# Editing a nanobody against a bacterial isomerase

The target is 5-carboxymethyl-2-hydroxymuconate isomerase from Roseobacteraceae, possibly just one domain of it. Its binding site spans two helical segments and neighboring loops, mixing nonpolar and acidic side chains.

Target sequence: MPHVVIEYAEAHLGEPAITALMQAAYEVCATSGVMQPEDVKVRAIPLRHLLLQGGAESFVHITLSLLAGRTPEQKEGHAIALRTRLTADFPDIDALSIDIRDMDPAAYKNAFGSGERGDRVLV

The binder is a 113-residue nanobody, numbered sequentially along its chain, with binding loops CDR1, CDR2 and CDR3.

Starting design: QVQLQESGGGLVQAGGSLRLSCAASGNPISTSYNGWYRQAPGKEREFVAAIFASGGTYYADSVKGRFTISRDNAKNTVYLQMNSLKPEDTAVYYCASKLNRYWGQGTQVTVSS

Modelled complex:
């Protein structure tokens, strides 16, 4: 069950930019062939306070959490796919990073209500 | 670095049209996220329109269908075509570039009834 958590600089990525970035991240995940599109959950966390080096101001960090079972090569390939798409769509992000984390199946459990089954993910 | 200069503001009657320009100097803005914002007296600055690096566009609901953002890469310039203007569109209009890192000084738009 993929969780895509996007931490971003609120001062630089306003509502239209972060909405487009969330959609781009979803599309990479949904077309990957290694996860079900309907299982992908994308959310964004605005950051008001950042300390960055070298004059960097805009910031995006994506943590993608997946159930364990992918190889290191599969995770690297997917992180590169995310980086490729986001640098193409948002060349002005000063600091962009993507990290993929394994979730322990013994410690991760789901429950689904009817309100969680939409045809659209967040945009 | 990028410097932005807005132009094309002025006084116009309700129902009229204006085209704002945002000319960039310094580094190119042609493949960047660019936006227009506006601020009326006593109000917070609000989003108006954006054009993404891909060329995709996005509009605030209050201007959708009336305003069009565009970009001329050869001139390093972003435009805002404003049609069917209303008195509530009266504001100082600002352009921003490179994910709101750089801002112009603004141009006044006044729509009379």

All structures and binding effects here are computed and await experimental testing. Edits are always to the binder, and each design is built on and compared with the running best, initially the starting design.

## Tyr33Phe + Leu99Val

Q: Tyr33 in CDR1 touches the target's Ala17 and makes a backbone hydrogen bond to Asp92. Leu99 in CDR3 lies against target His12, Leu13, Asp92 and Ile93, its backbone bonded to His12. Is Tyr33Phe + Leu99Val worth pursuing?

A: No, it is predicted to bind far worse, with no reliable bound structure. Shorter valine may underfill its nonpolar patch, though the lost tyrosine hydroxyl could also matter.

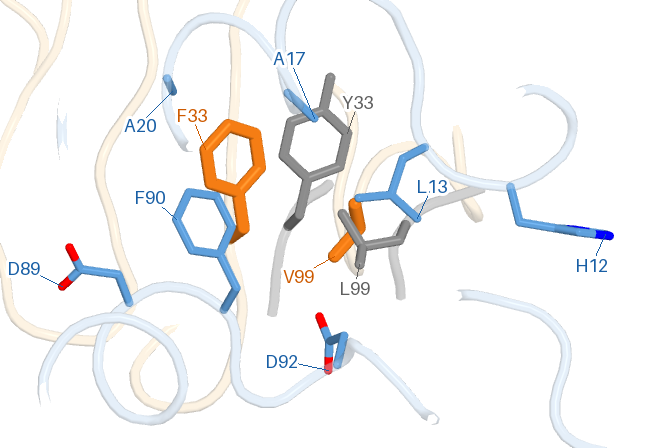
Leu99Val and Tyr33Phe near target His12, Leu13, Ala17 and Asp92, with old side chains gray, new ones orange and target residues blue. In every panel, a dashed line is a polar contact in that particular model; the text counts only contacts that most of the models share.

## Tyr33Pro + Phe52Trp

Q: Tyr33 meets the target's Ala17 and Asp92, while Phe52 in CDR2 nestles among target Pro16, Ala17, Ala20 and Phe90. What does Tyr33Pro + Phe52Trp do to affinity?

A: It lowers predicted affinity sharply, and the complex becomes uncertain. Proline lacks a backbone hydrogen to donate, and tryptophan may be too bulky here.

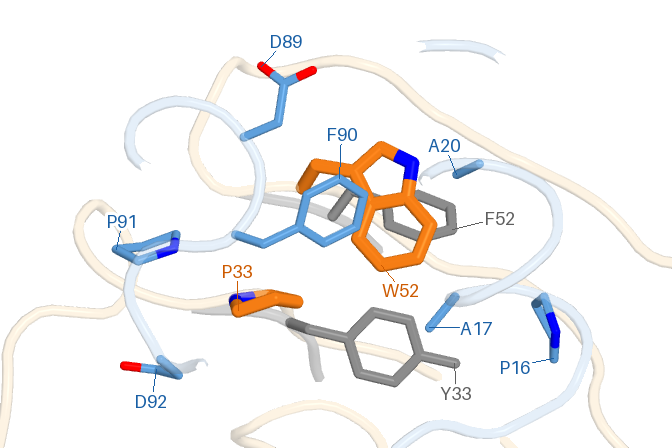
Phe52Trp and Tyr33Pro near target Pro16, Ala20, Phe90 and Asp92.

## Thr31Ser + Asn100Glu

Q: Thr31 in CDR1 grazes the target's Pro91, and Asn100 in CDR3 brushes target Ala11 and His12. Does Thr31Ser + Asn100Glu make the binder stick better?

A: No, modeled binding worsens. Both replacements remain marginal contacts. Binder Tyr58 gains target Thr19, but Ser32 loses its hydrogen bond to target Asp92, and Tyr33 and Phe52 lose some packing. Added negative charge may suit this acidic site poorly.

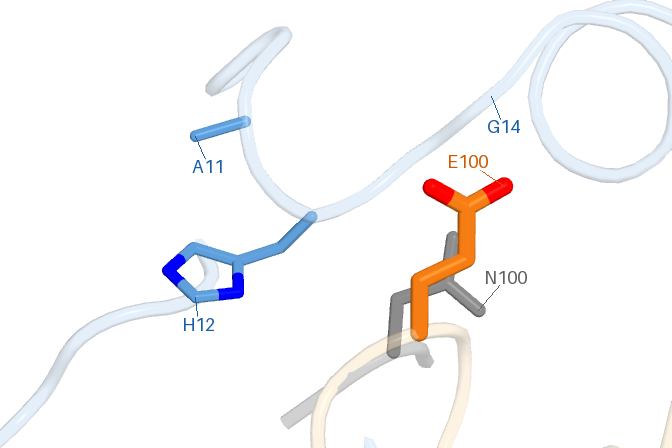
Asn100Glu beside target Ala11, His12 and Gly14.

## Phe52Tyr + Leu99Met

Q: Phe52 rests on the target's Pro16, Ala17, Ala20 and Phe90, and Leu99 on the patch around target Leu13 and Ile93. Would Phe52Tyr + Leu99Met be a gain or a loss?

A: A large predicted loss, with no dependable placement on the target. A hydroxyl could be costly in Phe52's nonpolar surroundings, and flexible methionine may pack less firmly.

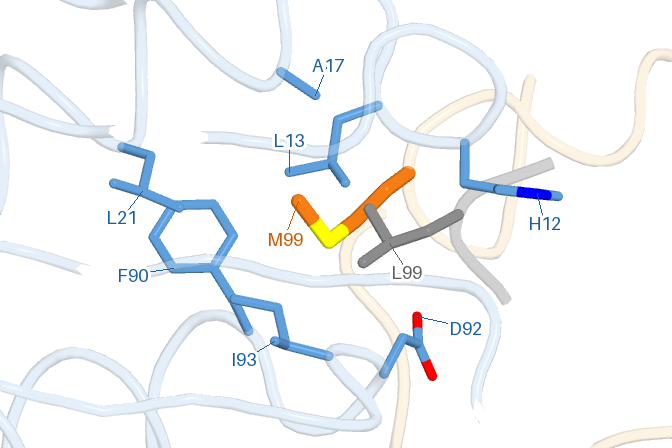
Leu99Met near target His12, Leu13, Phe90 and Ile93.

## Ala53Pro + Leu99Asp

Q: Ala53 in CDR2 touches the target's Pro91, and Leu99 covers target His12, Leu13, Asp92 and Ile93. Would Ala53Pro + Leu99Asp count as affinity maturation?

A: No, computed affinity erodes severely, and no convincing complex emerges. Aspartate would put negative charge on a nonpolar patch beside target Asp92, while proline may strain CDR2.

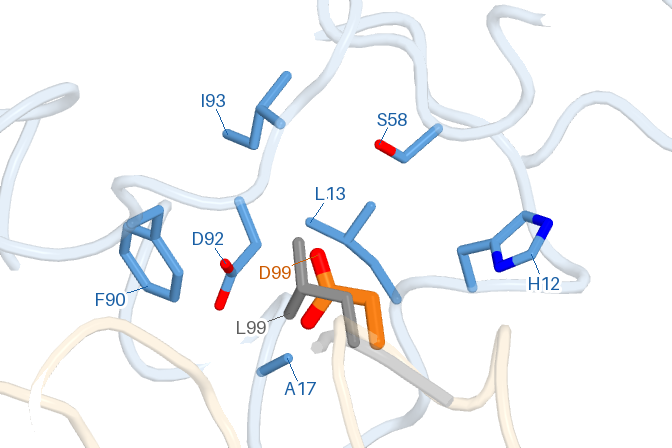
Leu99Asp laid onto the earlier design's pose, near target Leu13, Asp92 and Ile93.

## Tyr33Phe + Tyr58Arg

Q: Tyr33 contacts the target's Ala17 and Asp92, and Tyr58 in CDR2 leans on target Pro16. Should I prioritize Tyr33Phe + Tyr58Arg?

A: No, predicted binding falls steeply and the docking is unreliable. Arginine may be a poor partner for nonpolar proline. Tyr33Phe has now featured in two large losses, which is suggestive, although it is not tested alone.

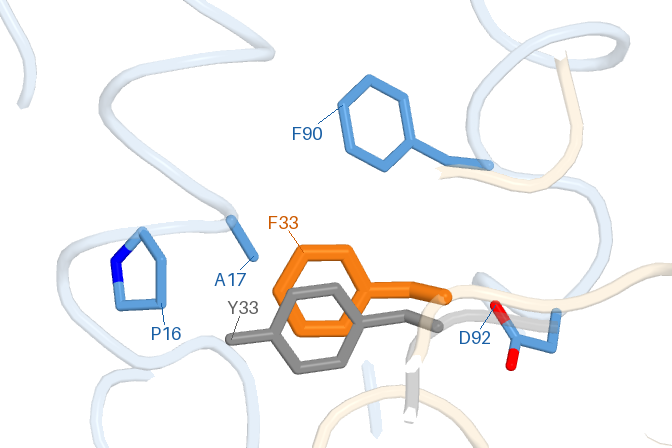
Tyr33Phe near target Pro16, Ala17, Phe90 and Asp92.

## Tyr58Met + Leu99Tyr

Q: Tyr58 touches only the target's Pro16, while Leu99 meets target His12, Leu13, Asp92 and Ile93. Is Tyr58Met + Leu99Tyr worth pursuing?

A: Yes, it is predicted to bind better and becomes the running best. Met58 extends along target Pro16, Thr19 and Ala20. Tyr99 gives up target His12 but adds Ala17 and Phe90, and binder Asn100 now bonds to His12, backbone to backbone. Broader nonpolar coverage plausibly outweighs hydrogen bonds lost by binder Tyr33 and Arg101, though the edits cannot be credited separately.

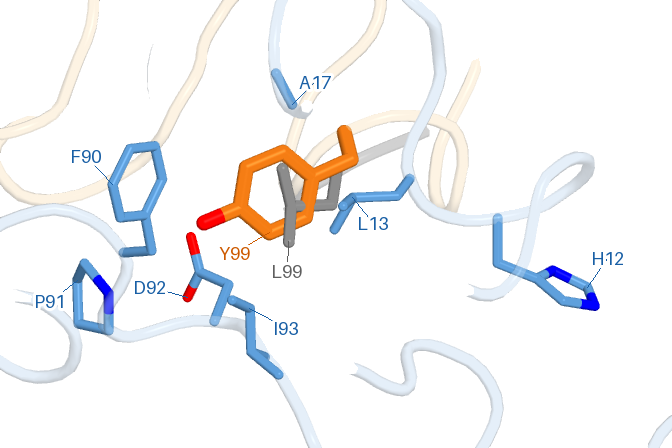
Leu99Tyr among target Leu13, Ala17, Phe90, Asp92 and Ile93.

## Ser32Asp + Arg101Lys

Q: Ser32 in CDR1 hydrogen-bonds to the target's Asp92, and Arg101 in CDR3 forms salt bridges with target Glu57 and Asp94. What does Ser32Asp + Arg101Lys do to affinity?

A: It greatly lowers expected affinity, leaving the binding geometry unresolved. Lysine keeps the positive charge, so the likelier problem is repulsion between the new Asp32 and target Asp92.

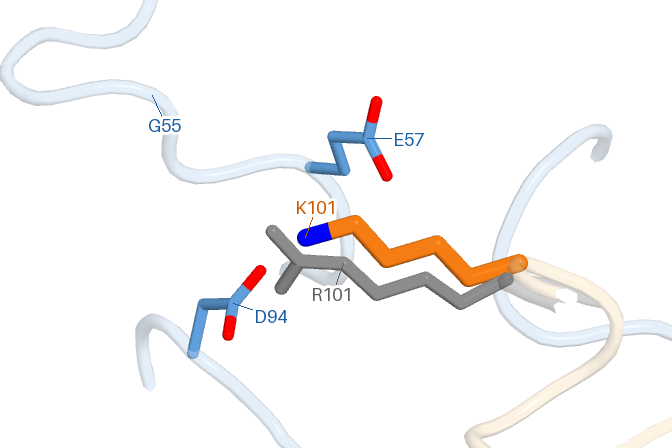
Arg101Lys laid onto the earlier design's pose, near target Glu57 and Asp94.

## Ser32Arg + Ala53Gly

Q: Ser32 bonds to the target's Asp92, and Ala53 sits against target Pro91. Does Ser32Arg + Ala53Gly tighten binding?

A: No, it makes predicted binding worse. Arg32 touches target Pro91 and pairs with Asp92, while Gly53 trades its packing for a backbone hydrogen bond to target Asp89. However, binder Lys98 loses its salt bridge to Asp92, so the new charge pair may merely replace an existing one.

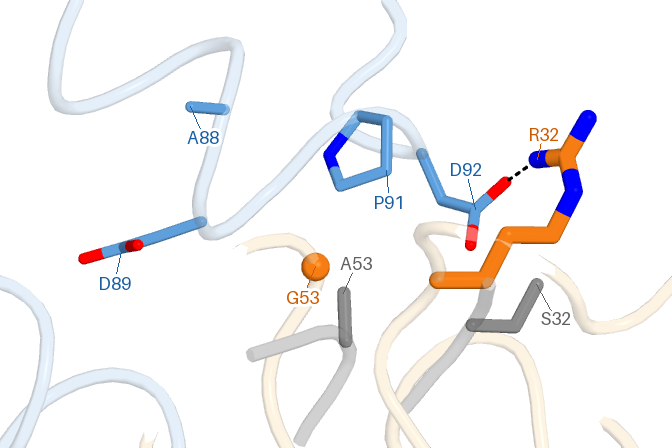
Ala53Gly and Ser32Arg near target Asp89, Pro91 and Asp92.

## Met58Tyr + Asn100Gly

Q: Met58 spans the target's Pro16, Thr19 and Ala20. Asn100 hydrogen-bonds to the backbone of target Ala11 and His12 and rests against the latter. Would Met58Tyr + Asn100Gly be a gain or a loss?

A: A heavy modeled loss, without a trustworthy complex. Glycine removes the polar side chain and may loosen CDR3, while tyrosine may fit the helix less well than methionine.

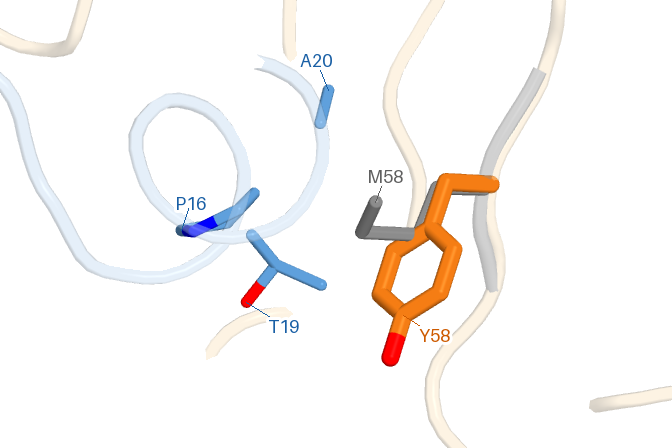
Met58Tyr laid onto the earlier design's pose, near target Pro16, Thr19 and Ala20.

## Ala53His + Asn100Ser

Q: Ala53 contacts the target's Pro91, and Asn100 bonds to target Ala11 and His12. Would Ala53His + Asn100Ser mature affinity?

A: No, predicted affinity drops sharply, and the binder finds no well-defined position. Histidine may crowd target Pro91, and serine may be too short to reach the target backbone.

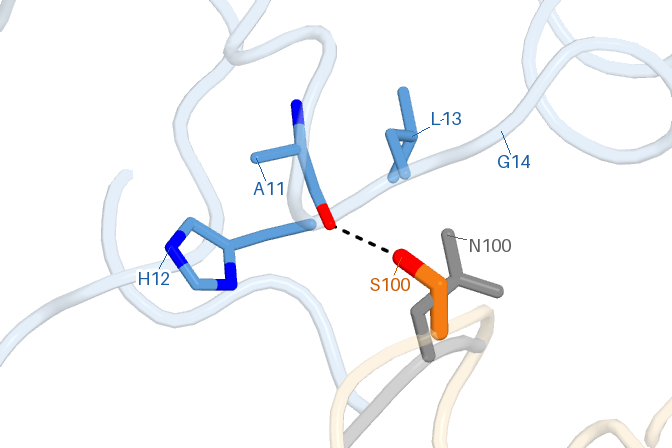
Asn100Ser beside target Ala11, His12, Leu13 and Gly14.

## Tyr33Gly + Tyr99Phe

Q: Tyr33 now touches the target's Pro16, and Tyr99 sits among target Leu13, Ala17, Phe90, Asp92 and Ile93. Should I prioritize Tyr33Gly + Tyr99Phe?

A: No, computed binding falls a long way, and the bound arrangement is uncertain. Removing the whole ring at 33 could leave a gap, which obscures what the hydroxyl at 99 is worth.

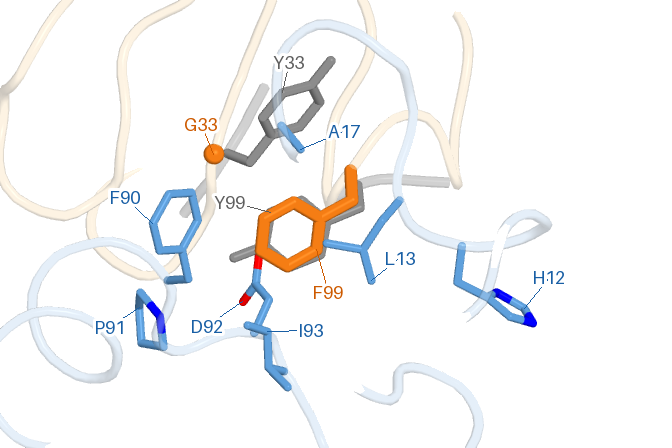
Tyr99Phe and Tyr33Gly near target Leu13, Ala17, Phe90 and Asp92.

## Ile29Val + Arg101Lys

Q: Ile29 in CDR1 has no lasting target contact, while Arg101 pairs with the target's Glu57 and Asp94. Is Ile29Val + Arg101Lys worth pursuing?

A: Yes, it is predicted to bind better and becomes the running best. Val29 also makes no regular contact. Lys101 keeps target Glu57, and binder Lys98 switches from target Asp92 to Asp94. Binder Tyr33 regains its backbone bond to Asp92 as Ser32 lets go, and Ser54 meets target Asp89. These exchanges do not clearly explain the gain, but they strengthen the suspicion that Ser32Asp caused the earlier loss alongside Arg101Lys.

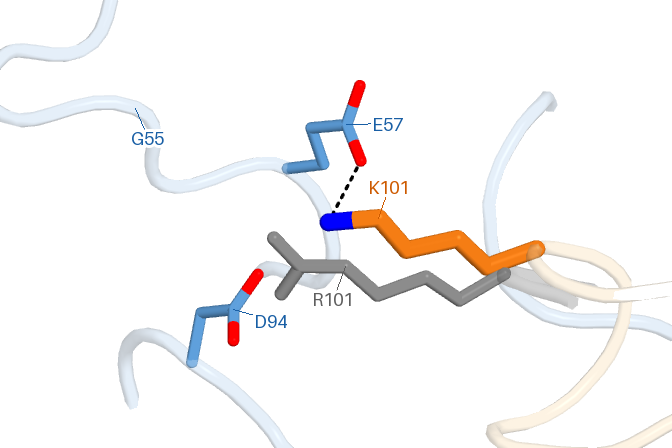
Arg101Lys near target Gly55, Glu57 and Asp94.

## Met58Tyr + Tyr99Leu

Q: Met58 covers the target's Pro16, Thr19 and Ala20. Tyr99 touches target Leu13, Ala17, Asp92 and Ile93, and now hydrogen-bonds to Asp92. What does Met58Tyr + Tyr99Leu do to affinity?

A: It lowers predicted affinity substantially. Tyr58 reaches only target Pro16. Leu99 recovers target His12 but loses Ala17 and the bond to Asp92, and binder Asn100 loses its bond to target Ala11. This reversal supports the value of Met58 and Tyr99 as a pair.

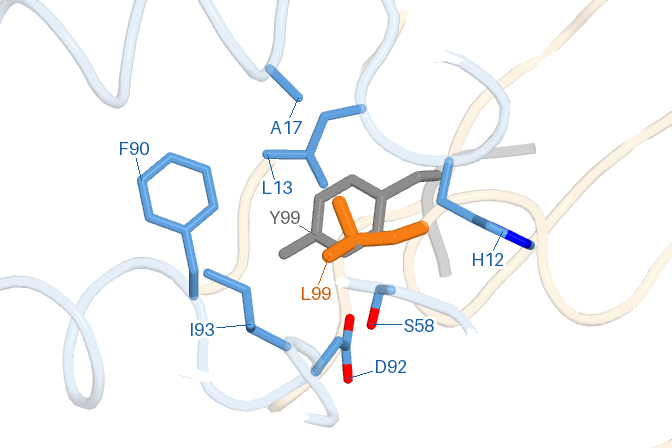
Tyr99Leu near target His12, Leu13, Ala17, Asp92 and Ile93.

## Tyr99Met + Lys101Asn

Q: Tyr99 lies between the target's Leu13, Ala17 and Ile93 and bonds to Asp92, while Lys101 pairs with target Glu57. Does Tyr99Met + Lys101Asn help the binder stick?

A: No, expected binding is much worse, with no credible docked structure. Methionine lacks the ring and hydroxyl, and neutral asparagine cannot form a salt bridge, so either could be responsible.

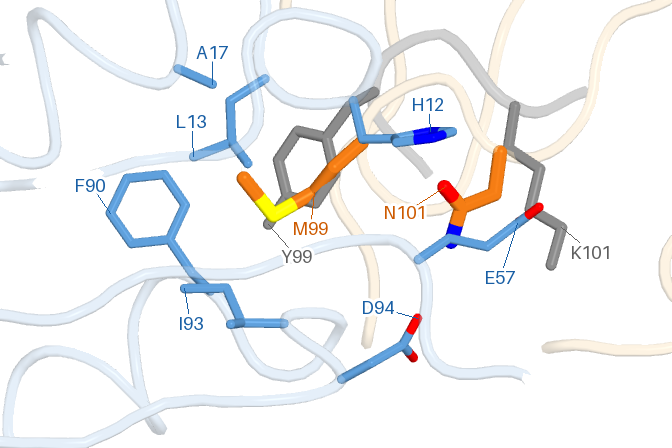
Tyr99Met and Lys101Asn near target Leu13, Glu57, Ile93 and Asp94.

## Ser54His + Gly56Leu

Q: In CDR2, Ser54 touches the target's Asp89, and Gly56 makes no consistent contact. Would Ser54His + Gly56Leu be a gain or a loss?

A: A predicted gain, making this the running best. His54 rests on target Asp89 and hydrogen-bonds to its backbone. Leu56 just grazes target Ala20, which binder Met58 no longer touches. The added hydrogen bond is a plausible reason, though leucine may contribute too.

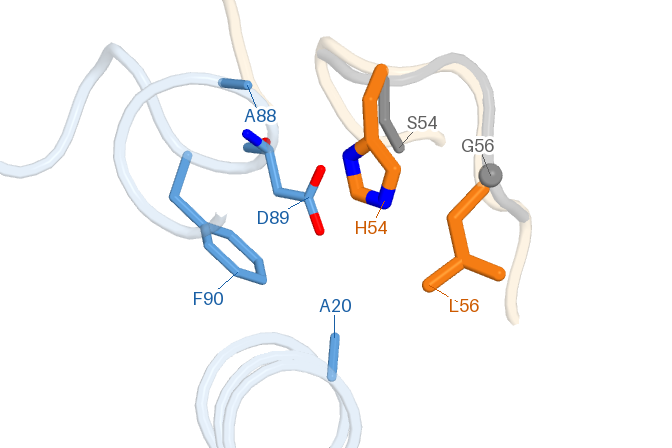
Ser54His and Gly56Leu near target Ala20, Ala88, Asp89 and Phe90.

## Met58Tyr + Lys101Arg

Q: Met58 lies on the target's Pro16 and Thr19, and Lys101 pairs with target Glu57. Would Met58Tyr + Lys101Arg be affinity-maturing?

A: No, it erodes modeled affinity. Tyr58 keeps both contacts, and Arg101 pairs with target Asp94 as well as Glu57, so the contacts do not explain the decline. An extra salt bridge does not guarantee a better design.

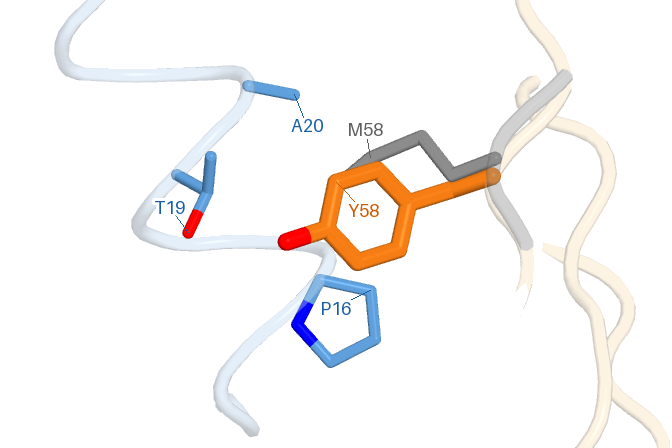
Met58Tyr beside target Pro16, Thr19 and Ala20.

## His54Arg + Tyr99Leu

Q: His54 bonds to the backbone of the target's Asp89. Tyr99 contacts target Leu13, Ala17 and Ile93 and bonds to Asp92. Should I prioritize His54Arg + Tyr99Leu?

A: No, predicted binding falls markedly. Arg54 swaps the backbone bond for a salt bridge with target Asp89, but approaches the like-charged target Arg85. Leu99 again loses target Ala17 and the Asp92 bond. Binder Lys101 releases target Glu57, and Lys98 shifts back to Asp92. Repulsion and reduced packing may both contribute.

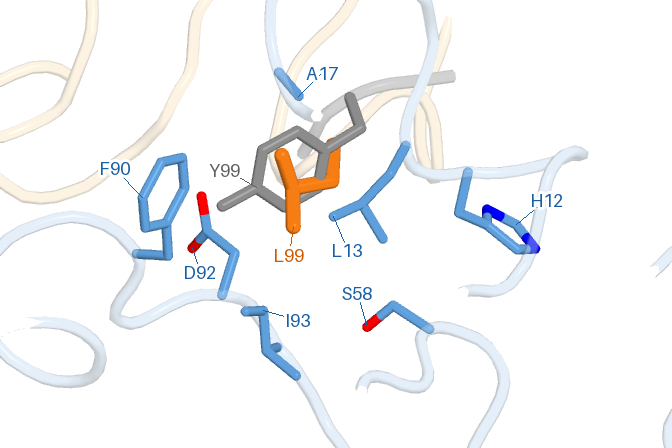
Tyr99Leu near target His12, Leu13, Ala17, Asp92 and Ile93.

## What this target wants from a binder

The overall best design carries Ile29Val + Ser54His + Gly56Leu + Tyr58Met + Leu99Tyr + Arg101Lys. It is predicted to bind far better than the starting design, with a confidently modeled interface.

Final design: QVQLQESGGGLVQAGGSLRLSCAASGNPVSTSYNGWYRQAPGKEREFVAAIFAHGLTMYADSVKGRFTISRDNAKNTVYLQMNSLKPEDTAVYYCASKYNKYWGQGTQVTVSS

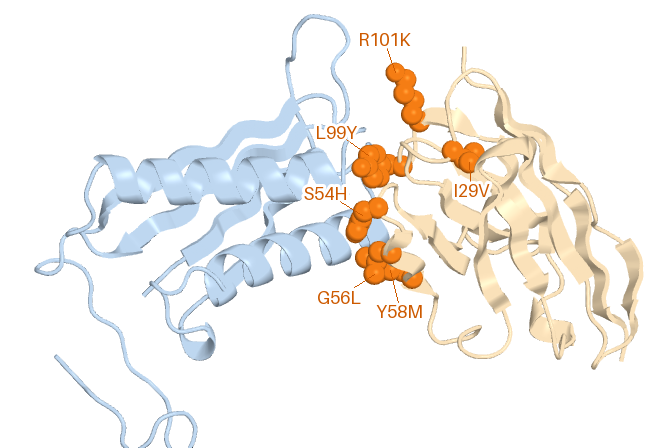
The final complex, with the target pale blue, the binder pale orange and side chains that differ from the start as orange spheres.

The predictions favor nonpolar coverage of the target's helix from Pro16 to Ala20, supplied by binder Phe52, Met58 and framework residue Phe47, with small Ala53 against target Pro91. At binder position 99 they favor tyrosine, whose ring covers target Leu13, Ala17 and Ile93 and which also hydrogen-bonds to Asp92.

Around this core, they favor lysines at binder positions 98 and 101 facing target Asp94 and Glu57, and histidine at 54 bonding to the backbone of target Asp89. Binder Tyr33 and Asn100 are best kept, since every design replacing either fares worse.

The predictions disfavor acidic side chains at binder positions 32, 99 and 100, larger rings or added polarity at 52, and arginine at 32, 54 or 58. Because every edit comes with a partner, these preferences for individual positions remain inferences.